# Redesigning a minibinder for a Holdemania DUF2479 protein

The target was a DUF2479 domain-containing protein from Holdemania, and the sequence used here may represent just one of its domains. The site combined a stretch of beta strands with neighboring loops, offering exposed backbone, hydrophobic side chains and scattered charges.

Target sequence: MNYIIGEKKYAGIRIKSVTGEPFYIKEASFELSRDGVVVLSDVCKIDRQKQILYAYLAPADPGKYQLEFTYTIGIEDIKARFGVIVRC

The starting minibinder, 87 residues long: QIIEATFDLKKRIKNAIKKGPEIAKEYLLNLMQPAEGDSDPPSKKFVDKFFDFFIKQVKKSKLSKKKKKEIIKIAKKIQKKARKLNQ

Computed backbone of the complex, before any changes:
């Protein structure tokens, strides 16, 4: 995922089951971190019809970040991690 | 900018069923309970399709006949409740 300083936009992930089974996402949150330090965390906006989790990001500093989504299905919290590059 | 993330629901449900009726019940209750204030809960069609899939996995499992019967009974009770709450 790529941002330029001053951009304020959603980063989205579409959640799919490997074999196409239906499922309900109970809740979701995200953490944006750099060098192991969380700089932003919040609840996700969830599009349940499309099964998309949205994280609203507005990074102030350039660098390489990790964006981690956590979403709850059944009794389990599932994590998905992505790189975010922020440039001047 | 939308990226895909995948998970293996079939494997996770098989694992919950293996752990027995109590864990399977907890999984089902948490899977089909809408969040408080949710304006877009699962449809009756979605609920029925999911429970058909779940019951199929129970029948395919290596659990005893008694445990399979118990889990299926629990699942049908939860399905009935979920259909009422969600449309």

The binder's N-terminal segment paired with the target backbone from G12 to V18, while three helices and a long loop met the surrounding surface. All structures and binding outcomes here are predictions drawn from modelled interfaces, with nothing measured. A script made each variant from the best design so far, called the incumbent.

## 1. L31Q

Binder L31, in the second helix, rested against target I73 and G74. With glutamine there, predicted binding was much stronger, and the variant became the incumbent.

Q31 lay against target Y24 and G74 and formed a hydrogen bond to the Y24 backbone. Leucine's side chain cannot make such a bond, so this probably drove the gain, which came even as binder Y27 lost its hold on target E76.

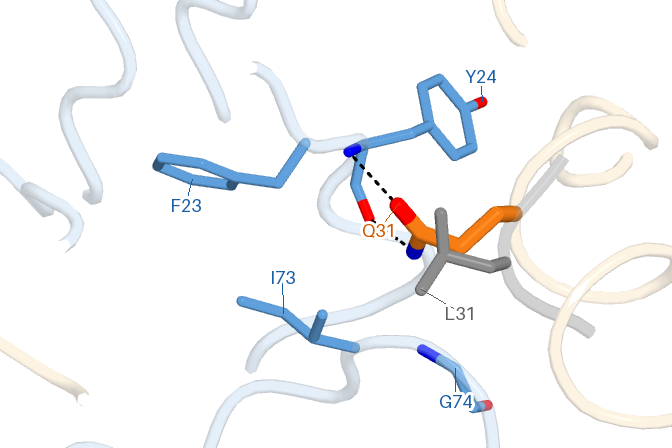
L31Q beside target F23, Y24, I73 and G74, with the old side chain gray, the new one orange and target residues blue. Here and below, any dashes link polar atoms that lie close in one sampled model; only those that persist from model to model count as bonds in the text.

## 2. Y27F

This change removed the hydroxyl from binder Y27, a second-helix residue touching target G74 and I75. Predicted binding was essentially unchanged, so the incumbent stayed. Phenylalanine kept both contacts, suggesting that the ring was sufficient in this setting.

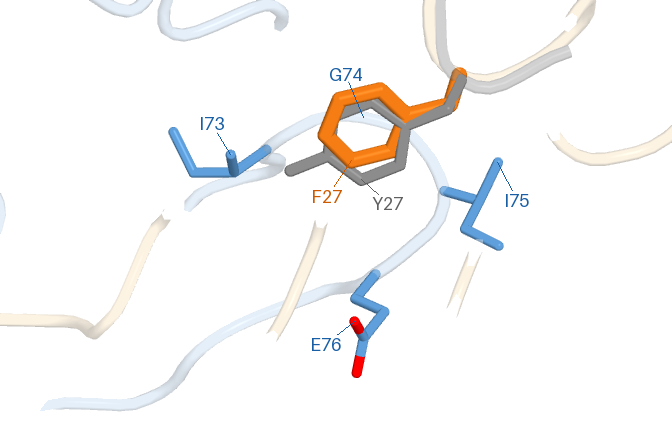
Y27F with target I73, G74, I75 and E76.

## 3. Q31W

Tryptophan replaced binder Q31, which touched target Y24 and G74 and bonded to the Y24 backbone. The result was far weaker predicted binding. W31 reached target F23, I73 and G74, but the backbone bond disappeared. Extra hydrophobic contact apparently could not replace a well-placed polar one.

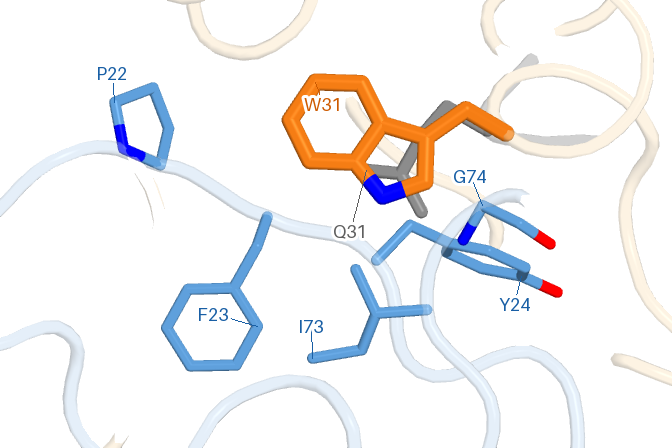
Q31W among target P22, F23, Y24, I73 and G74.

## 4. F53Y

Binder F53, in the third helix, leaned on target E21. Adding a hydroxyl weakened predicted binding. Tyrosine still touched E21, but binder loop residues Q33, A35 and D38 lost hydrogen bonds to the target, so the cost may have been indirect.

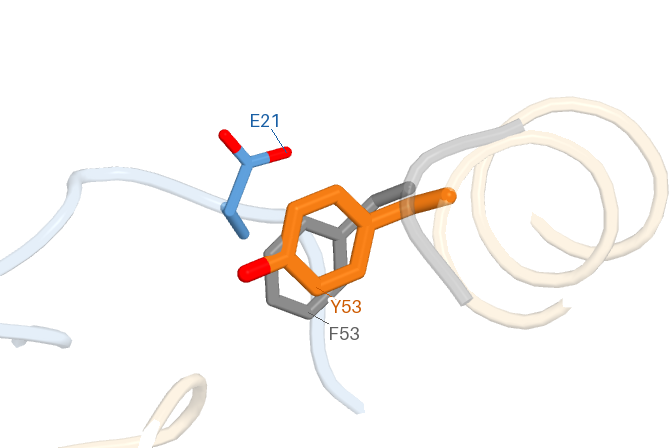
F53Y next to target E21.

## 5. F53W

The same binder phenylalanine beside target E21 was enlarged to tryptophan. Predicted binding was weaker, and F53 stayed. The new ring also met E21, while binder L9 traded its own E21 contact for a backbone hydrogen bond to target S17. Both larger rings may have nudged the binder's fit, though the contacts offer no clear explanation.

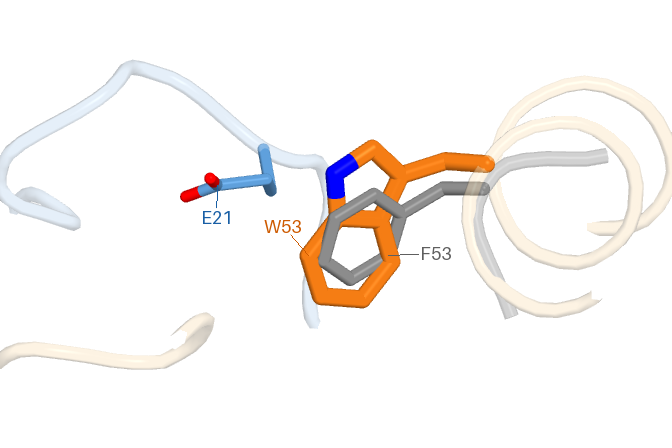
F53W next to target E21.

## 6. F7A

On the binder's strand, F7 nestled among target I15, K16, S17, F23, I73 and I78, and its backbone bonded to target K16 and V18. Trimming it to alanine gave weaker predicted binding. The backbone bonds survived, but the side-chain packing vanished. Binder L9 picked up some of those contacts, perhaps cushioning the loss.

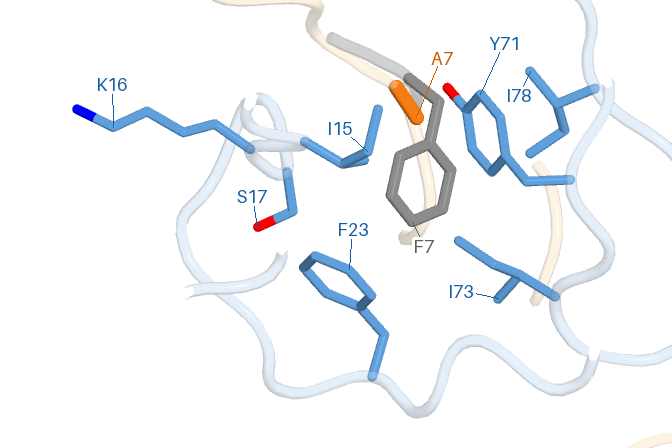
F7A amid target I15, F23, Y71, I73 and I78.

## 7. F7W

Here tryptophan took the place of binder F7 in the pocket lined by target I15, F23, I73 and I78. Predicted binding became much weaker. W7 kept the backbone bonds and touched I73 and I78, but no longer packed against the target's I15 strand or F23. The larger ring probably could not seat properly.

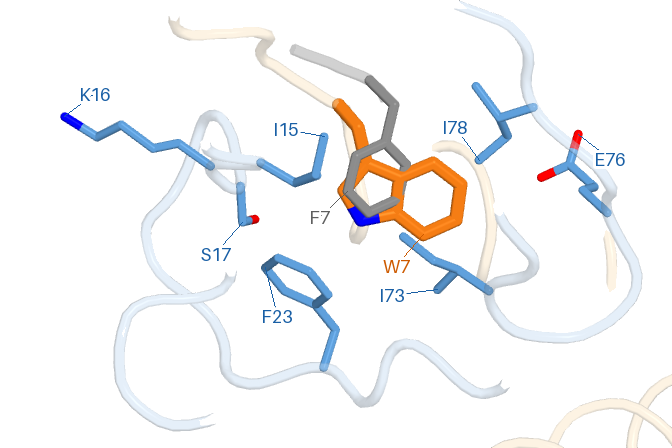
F7W with target I15, F23, I73, E76 and I78.

## 8. I3N

Near the binder's N terminus, I3 touched target M1 and F82 and made backbone hydrogen bonds with target G12 and R14. Asparagine strengthened predicted binding, and I3N joined L31Q in the incumbent.

N3 retained everything except the G12 bond. Elsewhere, binder Y27 gained contact with target I73, and binder A35 with target K26. The local contacts do not explain the gain, which may reflect a small shift across the interface.

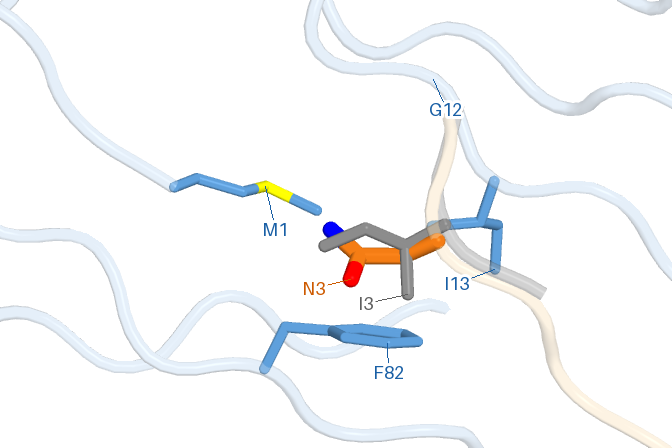
I3N near target M1, G12, I13 and F82.

## 9. F7L

Leucine was substituted for binder F7, whose ring spanned the pocket from the target's I15 strand to I78. This made predicted binding far weaker. L7 held its backbone bonds and touched target I15, F23 and I73, but lost packing with K16, S17 and I78. Taken with alanine and tryptophan, this suggests the pocket selects for phenylalanine's shape as well as its hydrophobicity.

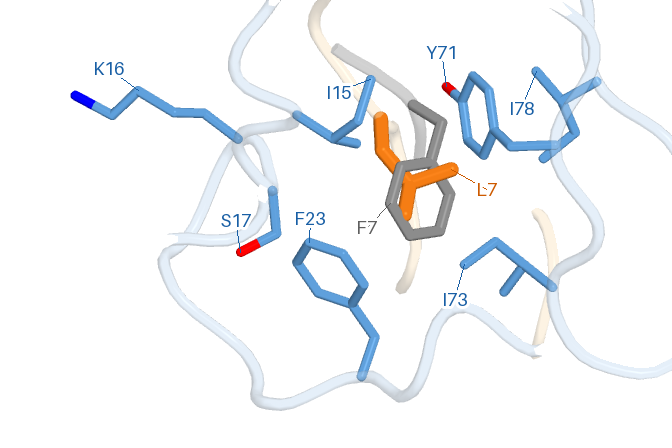
F7L amid target I15, K16, S17, F23, I73 and I78.

## 10. Y27F

Binder Y27 now touched target I73 as well as G74 and I75 when its hydroxyl was removed again. Predicted binding came out weaker. F27 missed I73, and binder F46 lost contact with target Y24. The same change had been neutral earlier, so its effect seems to depend on the surrounding design.

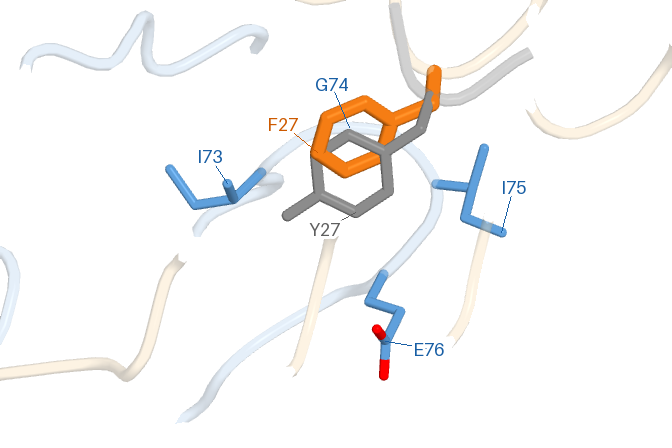
Y27F beside target I73, G74, I75 and E76.

## 11. Q31F

Binder Q31, the hydrogen-bond partner of the target's Y24 backbone, became phenylalanine. Much weaker predicted binding followed. The ring settled against target I73 and G74, as the original leucine had, and binder N30 lost its bond to the G74 backbone. The missing amide was again the likely cause.

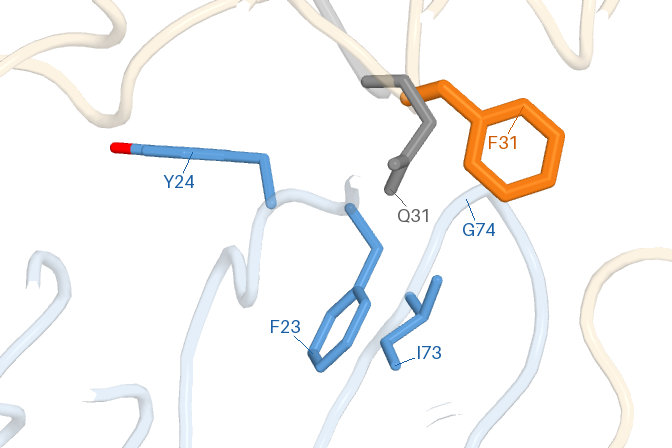
Q31F with target F23, Y24, I73 and G74.

## 12. N3L

Binder N3 sat against target M1 and F82, with a backbone bond to target R14. Leucine left predicted binding weaker, although it kept those contacts and restored the backbone bond to target G12. Distant losses may have mattered more: binder N30 no longer bonded to target G74, and binder A35 left target K26.

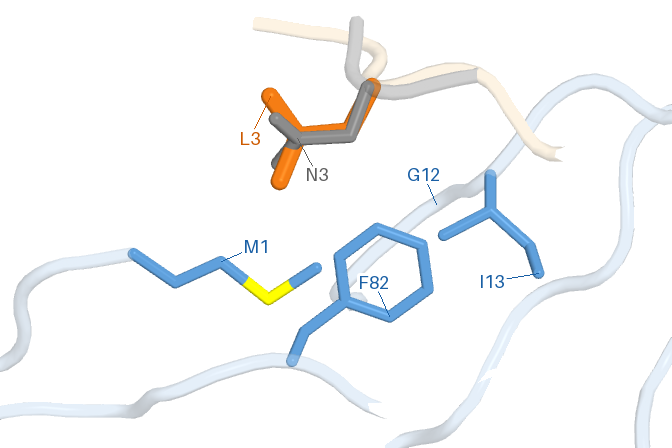
N3L near target M1, G12, I13 and F82.

## 13. Q31D

Aspartate, shorter and negatively charged, replaced binder Q31 at its contact with target Y24. Predicted binding was far weaker. D31 touched only target G74 and made no bond to the Y24 backbone. Polarity alone seems insufficient here, since aspartate lacks both glutamine's reach and its ability to donate a side-chain hydrogen bond.

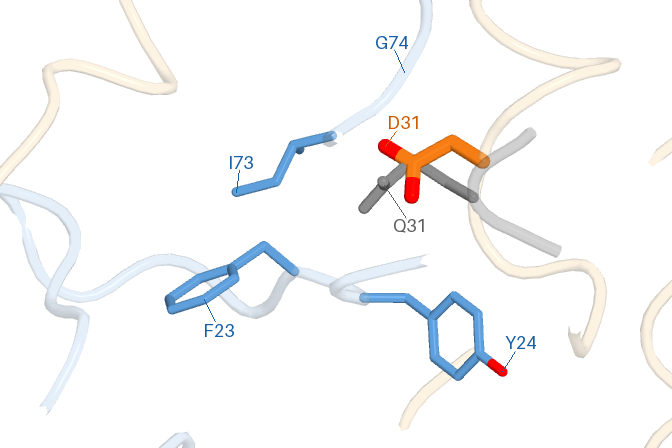
Q31D beside target F23, Y24, I73 and G74.

## 14. Q33F/D52K

Binder loop residue Q33 only grazed target Y24 and K26, while D52 in the binder's third helix had no lasting contact with the target. Together the changes produced stronger predicted binding, and both entered the incumbent.

F33 bonded to target K26 through its backbone, and K52 found no consistent partner. The loop's contacts also shifted, with binder D40 bonding to target Y24 in place of A35 and D38. Loop shape or overall charge could have contributed, but neither change can be credited alone.

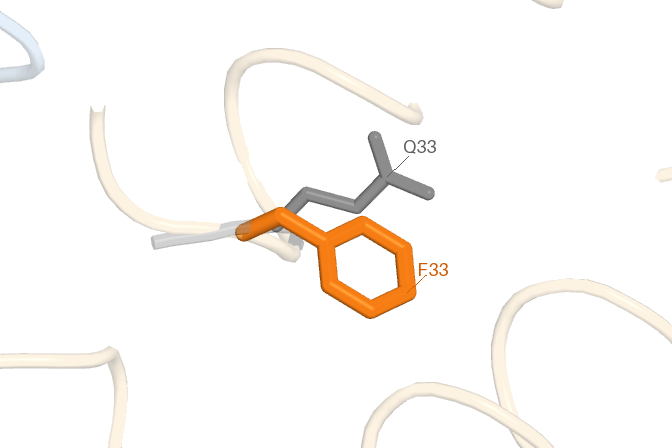
Q33F, with no target residue close enough to be drawn.

## 15. Y27F/F46L

Binder Y27 lay along target I73, G74 and I75, and binder F46, in the third helix, covered target P22, F23 and Y24. Changing both left predicted binding about level, and neither was kept. F27 lost I73 and L46 touched only F23. A new contact between binder K49 and target P22 may have compensated.

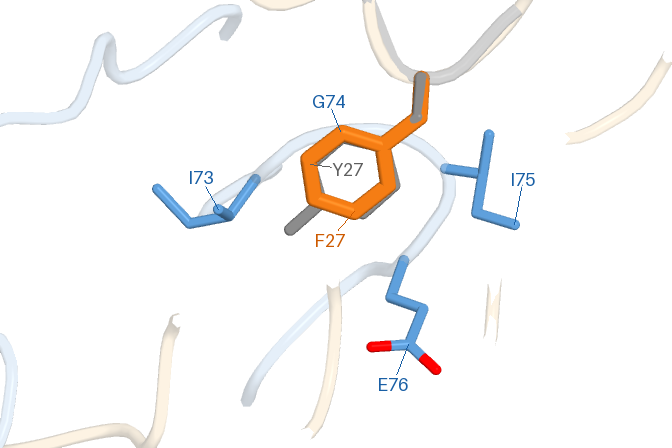
The Y27F change with target I73, G74, I75 and E76.

## 16. N3F/R12Q

Binder N3 touched target M1 and F82, while R12, in the binder's first helix, lay on target I78 and formed a salt bridge with target E76. The pair made little difference to predicted binding, so the incumbent stood.

F3 added contact with target I13 and a backbone bond to target G12. Q12 replaced the salt bridge with hydrogen bonds to target E76 and the I73 backbone. Both changes may have been neutral, or their effects may have cancelled.

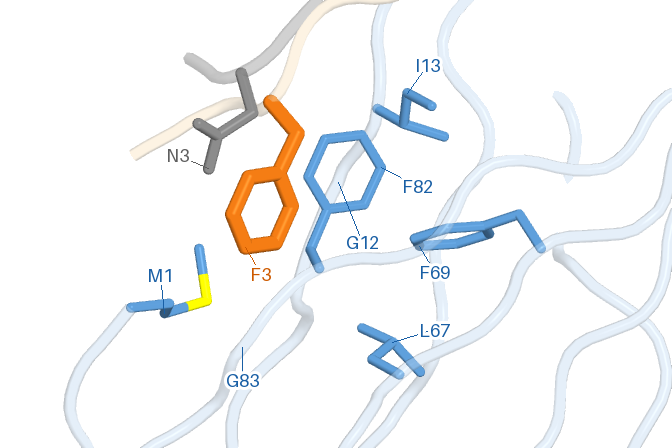
The N3F change among target M1, G12, I13 and F82.

## 17. Q31Y

Tyrosine was tried in place of binder Q31, still bonded to the backbone of target Y24. Predicted binding weakened sharply. Y31 touched target F23, I73 and G74 and bonded to the target's P22 backbone instead. Every replacement for glutamine had lost the Y24 bond, suggesting that this particular link mattered.

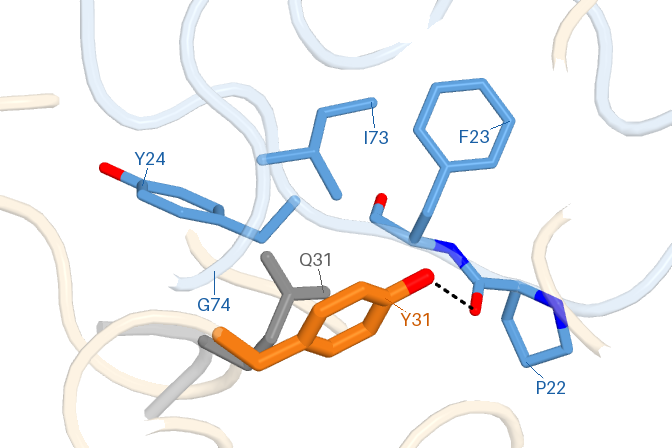
Q31Y among target P22, F23, Y24, I73 and G74.

## 18. D38E

In the binder's long loop, D38 formed a salt bridge with target R48. Lengthening it to glutamate left predicted binding much the same, and aspartate stayed. E38 kept the bridge and added packing against R48, so the loop could apparently accommodate either acid.

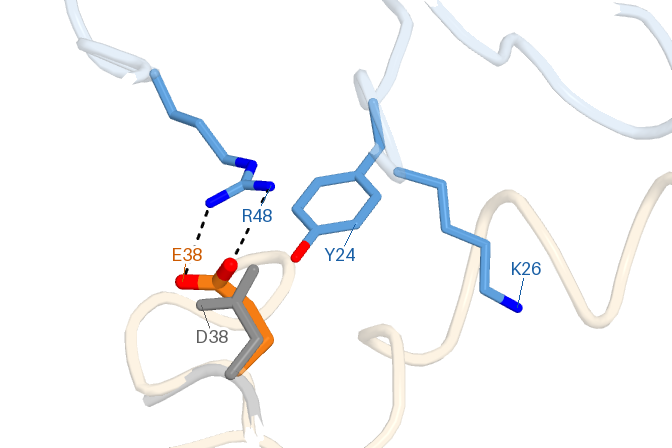
D38E with target Y24, K26 and R48.

## 19. F33E

Binder F33, whose backbone bonded to target K26, became glutamate. There was no appreciable change in predicted binding, and the incumbent was retained. E33 made the same backbone bond, which suggests that the aromatic ring was dispensable.

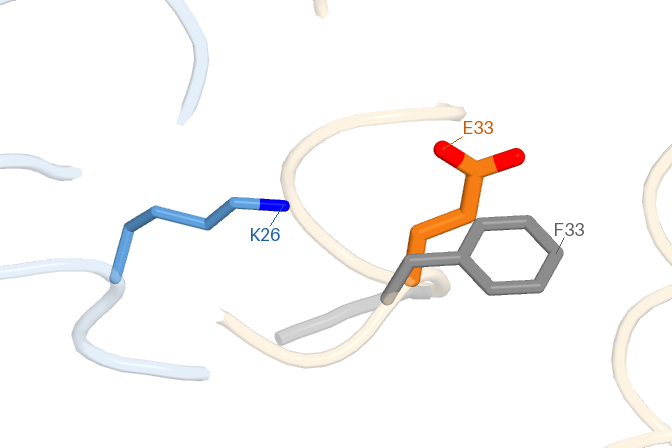
F33E next to target K26.

## The final design

The best design was variant 14, carrying I3N/L31Q/Q33F/D52K. Its predicted binding was much stronger than that of the starting design, and its interface was modelled with confidence.

Final sequence: QINEATFDLKKRIKNAIKKGPEIAKEYLLNQMFPAEGDSDPPSKKFVDKFFKFFIKQVKKSKLSKKKKKEIIKIAKKIQKKARKLNQ

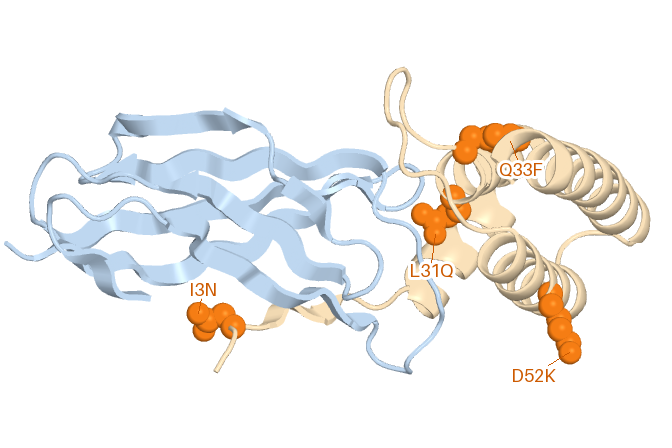
The final complex, with the target pale blue, the binder pale orange and the side chains that differ from the start shown as orange spheres.

## What this target wants from a binder

The predictions favor a binder strand paired with the backbone of target R14, K16 and V18, supported by two specific side chains. Phenylalanine at binder position 7 fits among target I15, F23, I73 and I78, where alanine, leucine and tryptophan all fell short. Glutamine at binder position 31 reaches the backbone of target Y24, and far outperformed leucine, aspartate and the aromatics.

Milder preferences on the binder include asparagine over isoleucine or leucine at position 3, phenylalanine over larger rings at 53 and, depending on context, tyrosine at 27. Q33F/D52K helped as a pair, although position 33 also accepted glutamate. Either acid at binder position 38 suited target R48.

Above all, the predictions argue against resizing the ring at binder position 7 or trading the amide at position 31 for hydrophobic bulk.